# Reading Antibody Mutations Against an ANTAR Domain Protein

The target is an ANTAR domain protein from Actinomycetes.

Target sequence: MDENRRLREENHQLKEGMQTRARIDRAMGMVVVLGGVTPDHAWDLLREVSMNTHTKLRIVAEALVAWPAGGALPDDVGHALGIALAAHTSAR

Starting antibody Fv, with heavy (HC) and light (LC) chains each numbered sequentially: VH: QVQLVQSGAEVKKPGASVKVSCKASGYTSIFYIMNWVRQAPGQGLEWMGEITFFSGNTYYDEKFQGRVTMTRDTSISTAYMELSRLRSDDTAVYYCARSPVGSGLAMDYWGQGTTVTVSS VL: DIQMTQSPSFLSASVGDRVTITCRASQSIRKNLAWYQQKPEKAPKRLIYKASTLASGVPSRFSGSGSGTEFTLTISSLQPEDFATYYCQQTYSDPETFGQGTKLEIK

Predicted starting complex, target first:
Amino acid sequence: MDENRRLREENHQLKEGMQTRARIDRAMGMVVVLGGVTPDHAWDLLREVSMNTHTKLRIVAEALVAWPAGGALPDDVGHALGIALAAHTSAR
Amino acid sequence: QVQLVQSGAEVKKPGASVKVSCKASGYTSIFYIMNWVRQAPGQGLEWMGEITFFSGNTYYDEKFQGRVTMTRDTSISTAYMELSRLRSDDTAVYYCARSPVGSGLAMDYWGQGTTVTVSS
Amino acid sequence: DIQMTQSPSFLSASVGDRVTITCRASQSIRKNLAWYQQKPEKAPKRLIYKASTLASGVPSRFSGSGSGTEFTLTISSLQPEDFATYYCQQTYSDPETFGQGTKLEIK
């Protein structure tokens, strides 16, 4: 009885984690294109934006994925992304 | 001025469901997170989960997984929280609270609270 | 999950006192911490965000400090309207947990 409920809860948590990873992966793909960077660099850029905007990585990714359909990015996210992209291209 | 206005108090029996609404006004951006936080009588604040208003994606505290559903309607700037299979210990004040995306502002505006009483 | 522990849980003080409330996180949350004030039968009100940034309209006698795992809220000269319950909250990761609260009472 308790074990069946625990197993359903664990399955739901695993599904949530997969969806979050997929959203982050989509955002990485956008950053790869926007910055001309490798996927590893795109990951670092997303983490940088997350840290500098005090915004959870999941939420940054969701904003980026929604951006093409919803218009402009939130000002702070867009600004941090621009800085992070510029820093990576300058380091080349 | 941003305001969050919640639906009125509810009295429910154990096993029922409740759906609380939270309407935002005075704010034109969809780039915010709506949090739901509850407070049982004499107790502290308990974070229940969040919905990203622009995407509709949710994250729930494990304690509420399987019983809570958070939704929103962007056309009327309204978020909803539904809690099912109510128990007496779900008696609490339920708050919505907004967090703007990308500014680290935390929960800058709170609704007035909705009292949900689960009668024993 | 990141646990937030406030101390003290209760504090009795007089008008004019300097008071300090401490919040400890179970792991580093950098500066992703907020402080809220709640009066009876009212919604919480944000005082501080990003550990040390004073929210608009909050009196300057309130200040916040800290980074990593230890944070403080300080009221430099306690006023009658400051008797309330205070909560910290980490905003670093899901779930965004609150401290258990500190009730500040008049002596």

Nothing here is measured: every structure and every change in binding is a computed prediction.

## 1. HC T58→I and G102→N

What happens when HC T58→I is paired with HC G102→N?

Prediction: The variant underperforms the starting design, our first reference, in silico. HC T58 has no lasting target contact, while HC G102 in CDR-H3 hydrogen-bonds through its backbone to target T55. A side chain there may disturb the loop, but the variant cannot be placed reliably on the target, and either mutation could be responsible.

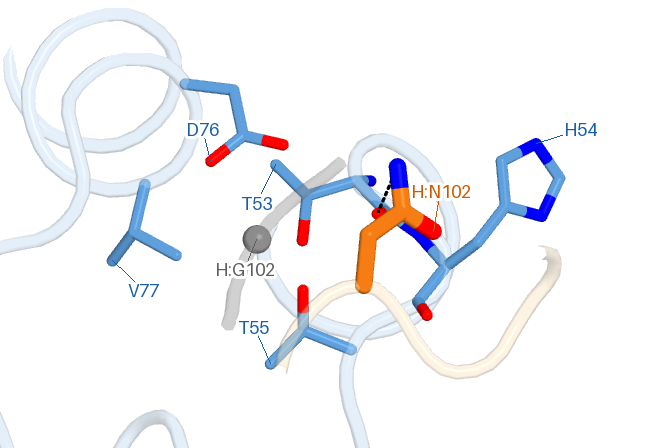
HC G102→N near target T53, T55 and D76, with the old residue gray, the new one orange and the target blue. These views use one predicted model apiece and draw its polar contacts as dashes; the text goes by what most predictions agree on, which may be fewer bonds.

## 2. HC F54→L and N57→H

How does CDR-H2 respond to HC F54→L with HC N57→H?

Prediction: Modelled binding is reduced. In the reference, HC F54 lies against target E62, A63 and A66, and HC N57 also touches target E62. A flat ring may cover the helix's small alanines better than leucine does, though the paired mutations yield no dependable structure to check.

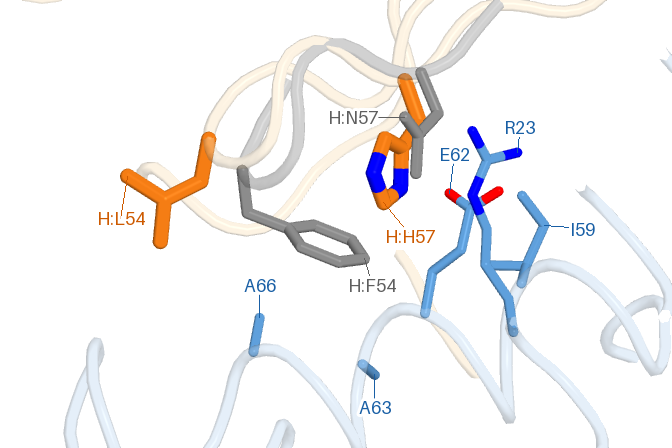
HC F54→L and N57→H, overlaid on the reference pose, beside target E62, A63 and A66.

## 3. HC T52→L and LC T91→A

What follows when two threonines change, HC T52→L and LC T91→A?

Prediction: Computed binding is essentially unchanged, and the reference stays. HC position 52 exchanges a hydrogen bond to target E62 for packing against target I59 and E62. HC N57 gains a hydrogen bond to that glutamate, perhaps compensating. LC position 91 only grazes target K56 either way.

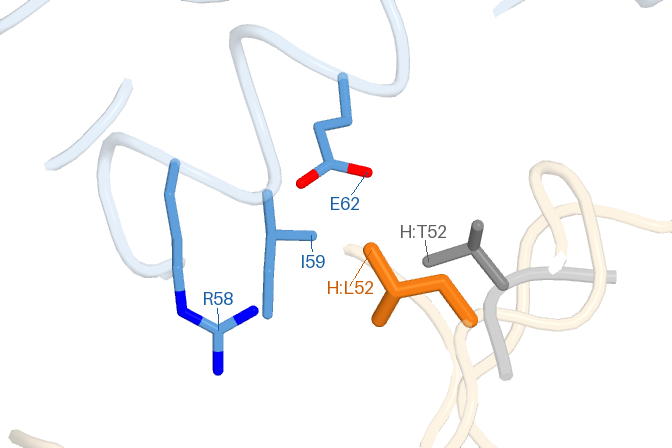
HC T52→L beside target R58, I59 and E62.

## 4. HC F31→L, HC E50→Y and LC D94→W

Where do HC F31→L, HC E50→Y and LC D94→W take the design?

Prediction: This combination underperforms in silico. In the reference, HC F31 rests on target A72 and P74, while HC E50 and LC D94 each form salt bridges with target K56 and R58. Removing both carboxylates plausibly leaves that basic patch short of partners, although the new arrangement is uncertain.

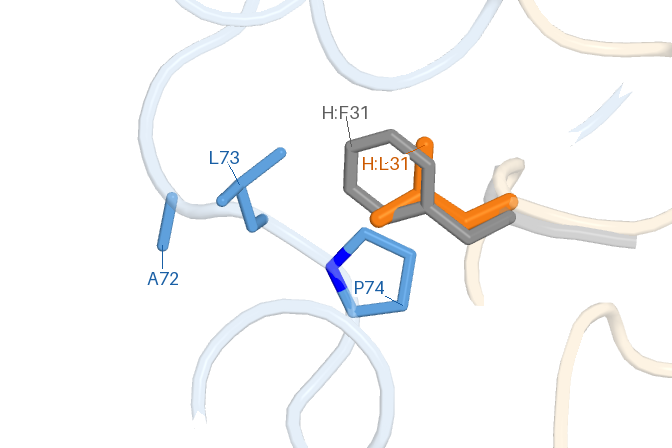
HC F31→L, overlaid on the reference pose, near target A72, L73 and P74.

## 5. HC S55→A and S103→G

What is the effect of removing two hydroxyls through HC S55→A and HC S103→G?

Prediction: Modelled binding is improved, and this variant becomes the reference. HC A55 loses serine's hydrogen bond to target E62, while HC N57 gains one. Where HC S103 only brushed the target, glycine makes backbone hydrogen bonds to target T53 and D76. Its flexibility may let CDR-H3 settle closer, but neither mutation is tested alone.

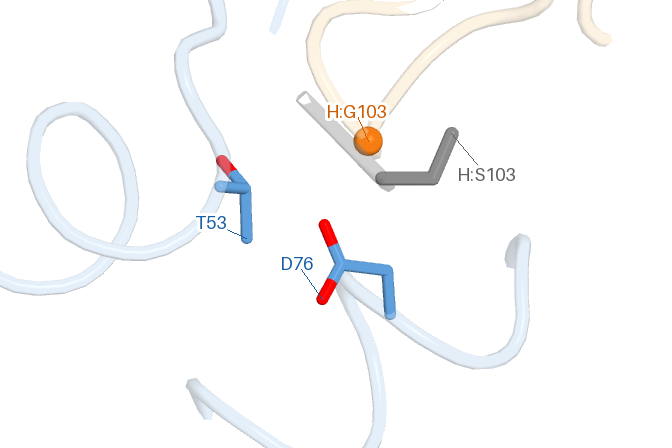
HC S103→G with target T53 and D76.

## 6. LC D94→E

Does one extra methylene matter in LC D94→E?

Prediction: The mutation reduces predicted binding. Both acids, in CDR-L3, pack against target K56 and form salt bridges with target K56 and R58, so the contacts do not explain the difference. The longer glutamate may simply be harder to hold in place.

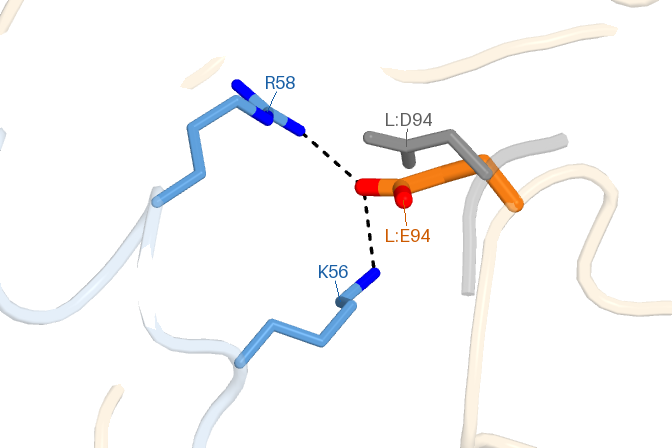
LC D94→E with target K56 and R58.

## 7. HC F31→Y, HC N57→Y and LC K50→T

How do HC F31→Y, HC N57→Y and LC K50→T fare together?

Prediction: The variant outperforms the reference in silico and replaces it. HC Y31 keeps contact with target A72 and P74 and hydrogen-bonds to the A72 backbone, but gives up target A63, A66 and G70, which phenylalanine had come to reach. HC Y57 still packs against target R23 and E62, though both it and HC T52 now lack their hydrogen bonds to the glutamate. LC T50 touches target H54, as lysine did. No single mutation can take the credit.

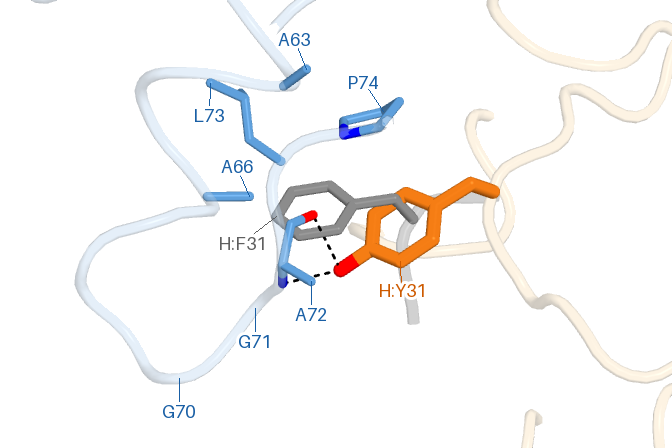
HC F31→Y among target A63, A66, A72 and P74.

## 8. HC F54→K, LC T50→L and LC E96→A

What should we expect from HC F54→K, LC T50→L and LC E96→A?

Prediction: Computed binding is sharply reduced, and no trustworthy complex emerges. In the reference, HC F54 covers target A63 and A66, LC T50 meets target H54, and LC E96 forms a salt bridge with target K56. Putting charge on a nonpolar patch while removing an ion pair could be doubly costly.

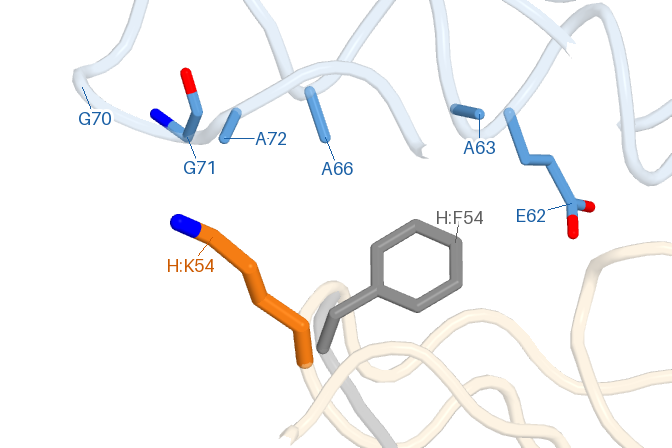
HC F54→K, overlaid on the reference pose, near target E62, A63 and A66.

## 9. HC I33→L and F54→E

And what of HC I33→L combined with HC F54→E?

Prediction: The pair underperforms by a wide margin in silico. HC I33 ordinarily packs against target I59, a fit that leucine could alter. Glutamate at HC position 54 would replace a ring over alanines and bring like charge near target E62. Without a reliable structure, both explanations remain inferences.

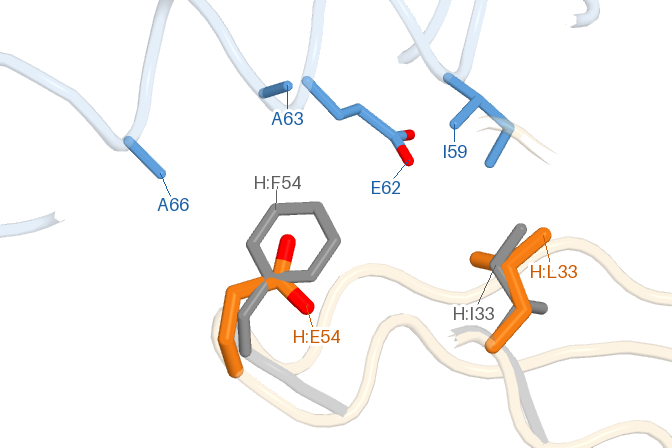
HC I33→L and F54→E, overlaid on the reference pose, with target I59, E62, A63 and A66.

## 10. HC A55→R and LC D94→I

How does the interface take HC A55→R with LC D94→I?

Prediction: Modelled binding is greatly reduced. HC A55 only skims target A66, and arginine might crowd that spot. Isoleucine cannot replace the salt bridges from LC D94 to target K56 and R58. The variant's own contacts are unresolved.

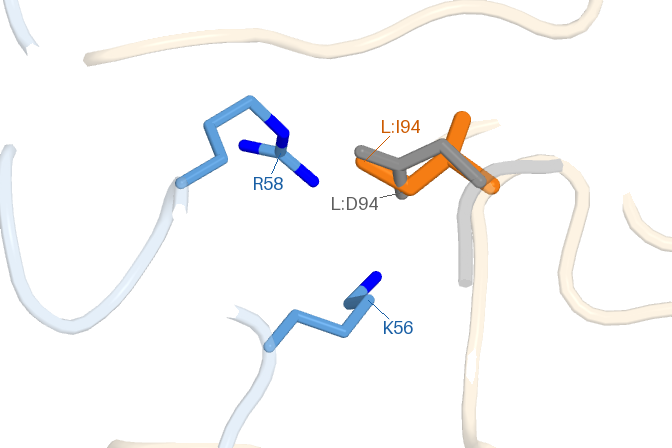
LC D94→I, overlaid on the reference pose, beside target K56 and R58.

## 11. HC Y31→W

What does HC Y31→W do on its own?

Prediction: It improves predicted binding and is carried into a new reference. In CDR-H1, tryptophan keeps the hydrogen bond to the target A72 backbone and extends packing from target A72 and P74 to A63, A66, G70 and L73. The indole seems to suit this junction of helix and loop by combining a broad face with a hydrogen-bond donor.

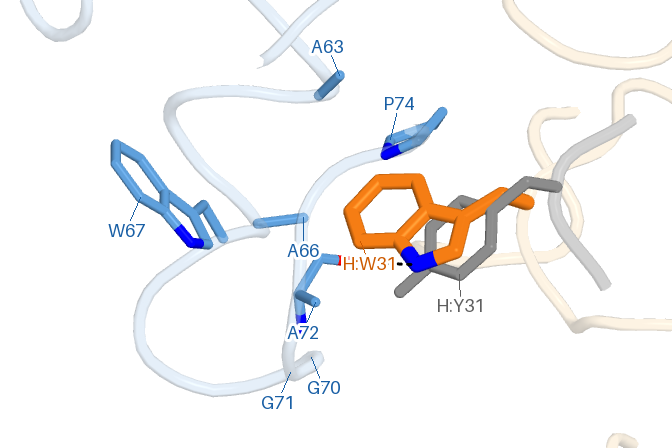
HC Y31→W among target A63, A66, G70, A72 and P74.

## 12. HC W31→V and T52→L

Which way do HC W31→V and HC T52→L move the design?

Prediction: In silico, the variant underperforms heavily. HC V31 retains only target P74 and loses the hydrogen bond, while HC L52 adds packing against target I59 and E62. Since variant 3 tolerates that leucine, losing the indole is the likelier cause.

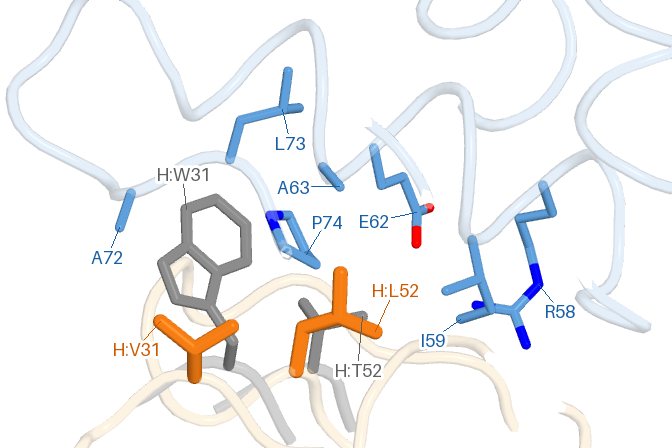
HC W31→V and T52→L with target I59, E62, A72 and P74.

## 13. LC N32→D and T91→N

What comes of two polar exchanges, LC N32→D and LC T91→N?

Prediction: Expected binding stays about level, so the reference is kept. LC D32 packs against and hydrogen-bonds to target H54 just as the similarly shaped asparagine does. LC position 91 remains at the fringe of target K56.

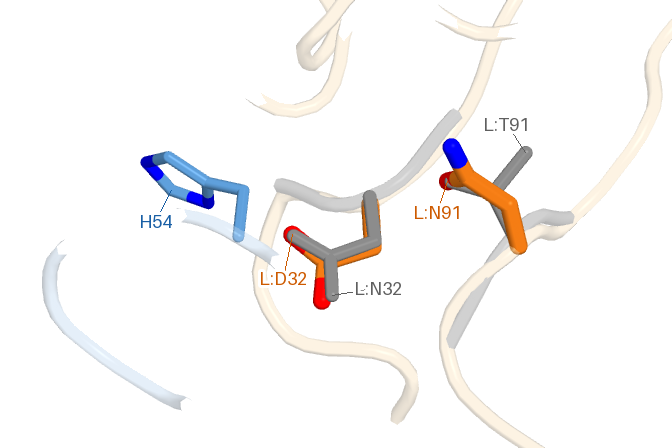
LC N32→D and T91→N with target H54.

## 14. HC T52→Y

What changes with the single mutation HC T52→Y?

Prediction: Computed binding is strongly reduced, with no dependable placement on the target. HC T52 makes only glancing contact with target I59 and E62. Given that leucine fits here in variant 3, the space may admit a flexible side chain but not a long, rigid ring.

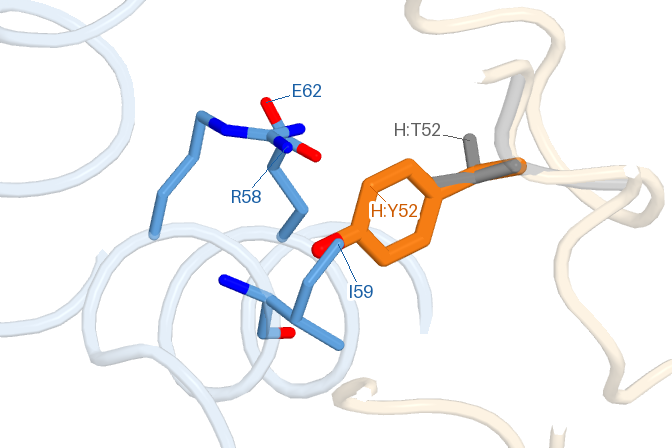
HC T52→Y, overlaid on the reference pose, near target R58, I59 and E62.

## 15. HC Y57→R and LC R30→S

What if one arginine arrives and another leaves, through HC Y57→R and LC R30→S?

Prediction: The reference outperforms this variant in silico. HC R57 still touches target E62, but puts positive charge near target R23, where tyrosine packed. LC S30 loses arginine's contact with target M51. Either the repulsion or the lost packing could contribute.

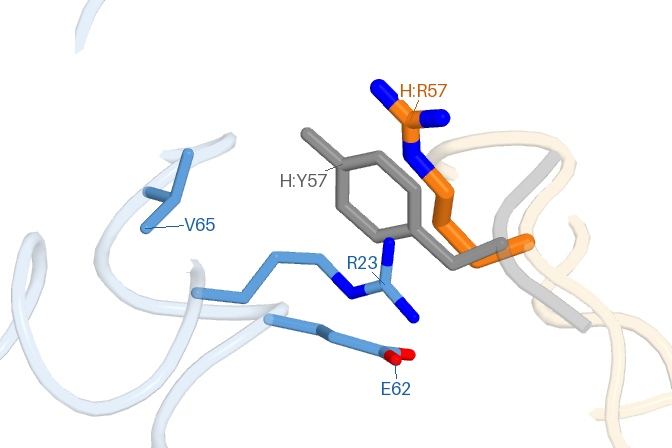
HC Y57→R beside target R23, E62 and V65.

## What does this target want?

Variant 11 is the best design overall. It carries HC F31→W, S55→A, N57→Y and S103→G with LC K50→T, and far outperforms the start in silico, though its predicted interface is only moderately certain.

Final sequence: VH: QVQLVQSGAEVKKPGASVKVSCKASGYTSIWYIMNWVRQAPGQGLEWMGEITFFAGYTYYDEKFQGRVTMTRDTSISTAYMELSRLRSDDTAVYYCARSPVGGGLAMDYWGQGTTVTVSS VL: DIQMTQSPSFLSASVGDRVTITCRASQSIRKNLAWYQQKPEKAPKRLIYTASTLASGVPSRFSGSGSGTEFTLTISSLQPEDFATYYCQQTYSDPETFGQGTKLEIK

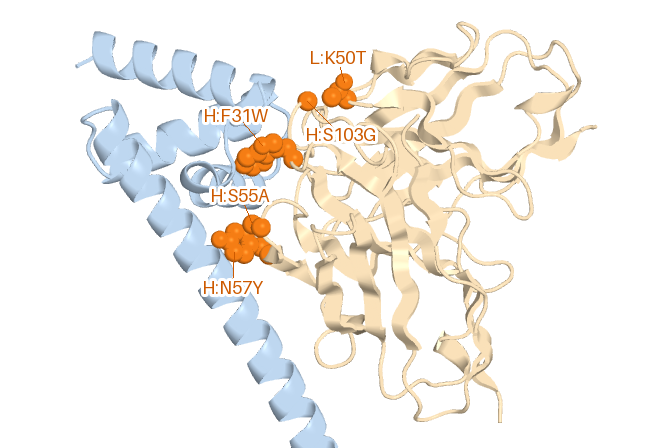
The final complex, with the target pale blue, the binder pale orange and side chains that differ from the start as orange spheres.

The predictions favor aromatic cover for the target's alanine-rich helix and adjoining loop: tryptophan at HC 31, the best-isolated gain, and phenylalanine at HC 54. They favor keeping the acids HC E50, LC D94 and LC E96 around target K56 and R58, with aspartate preferred to glutamate at LC 94. On evidence from combined mutations, they also favor glycines in CDR-H3 near target T53 and D76, and tyrosine at HC 57 beside target R23.

They disfavor tyrosine at HC 52 and, less directly, a small side chain at HC 31, charge at HC 54, arginine at HC 57 and nonpolar replacements for those acids.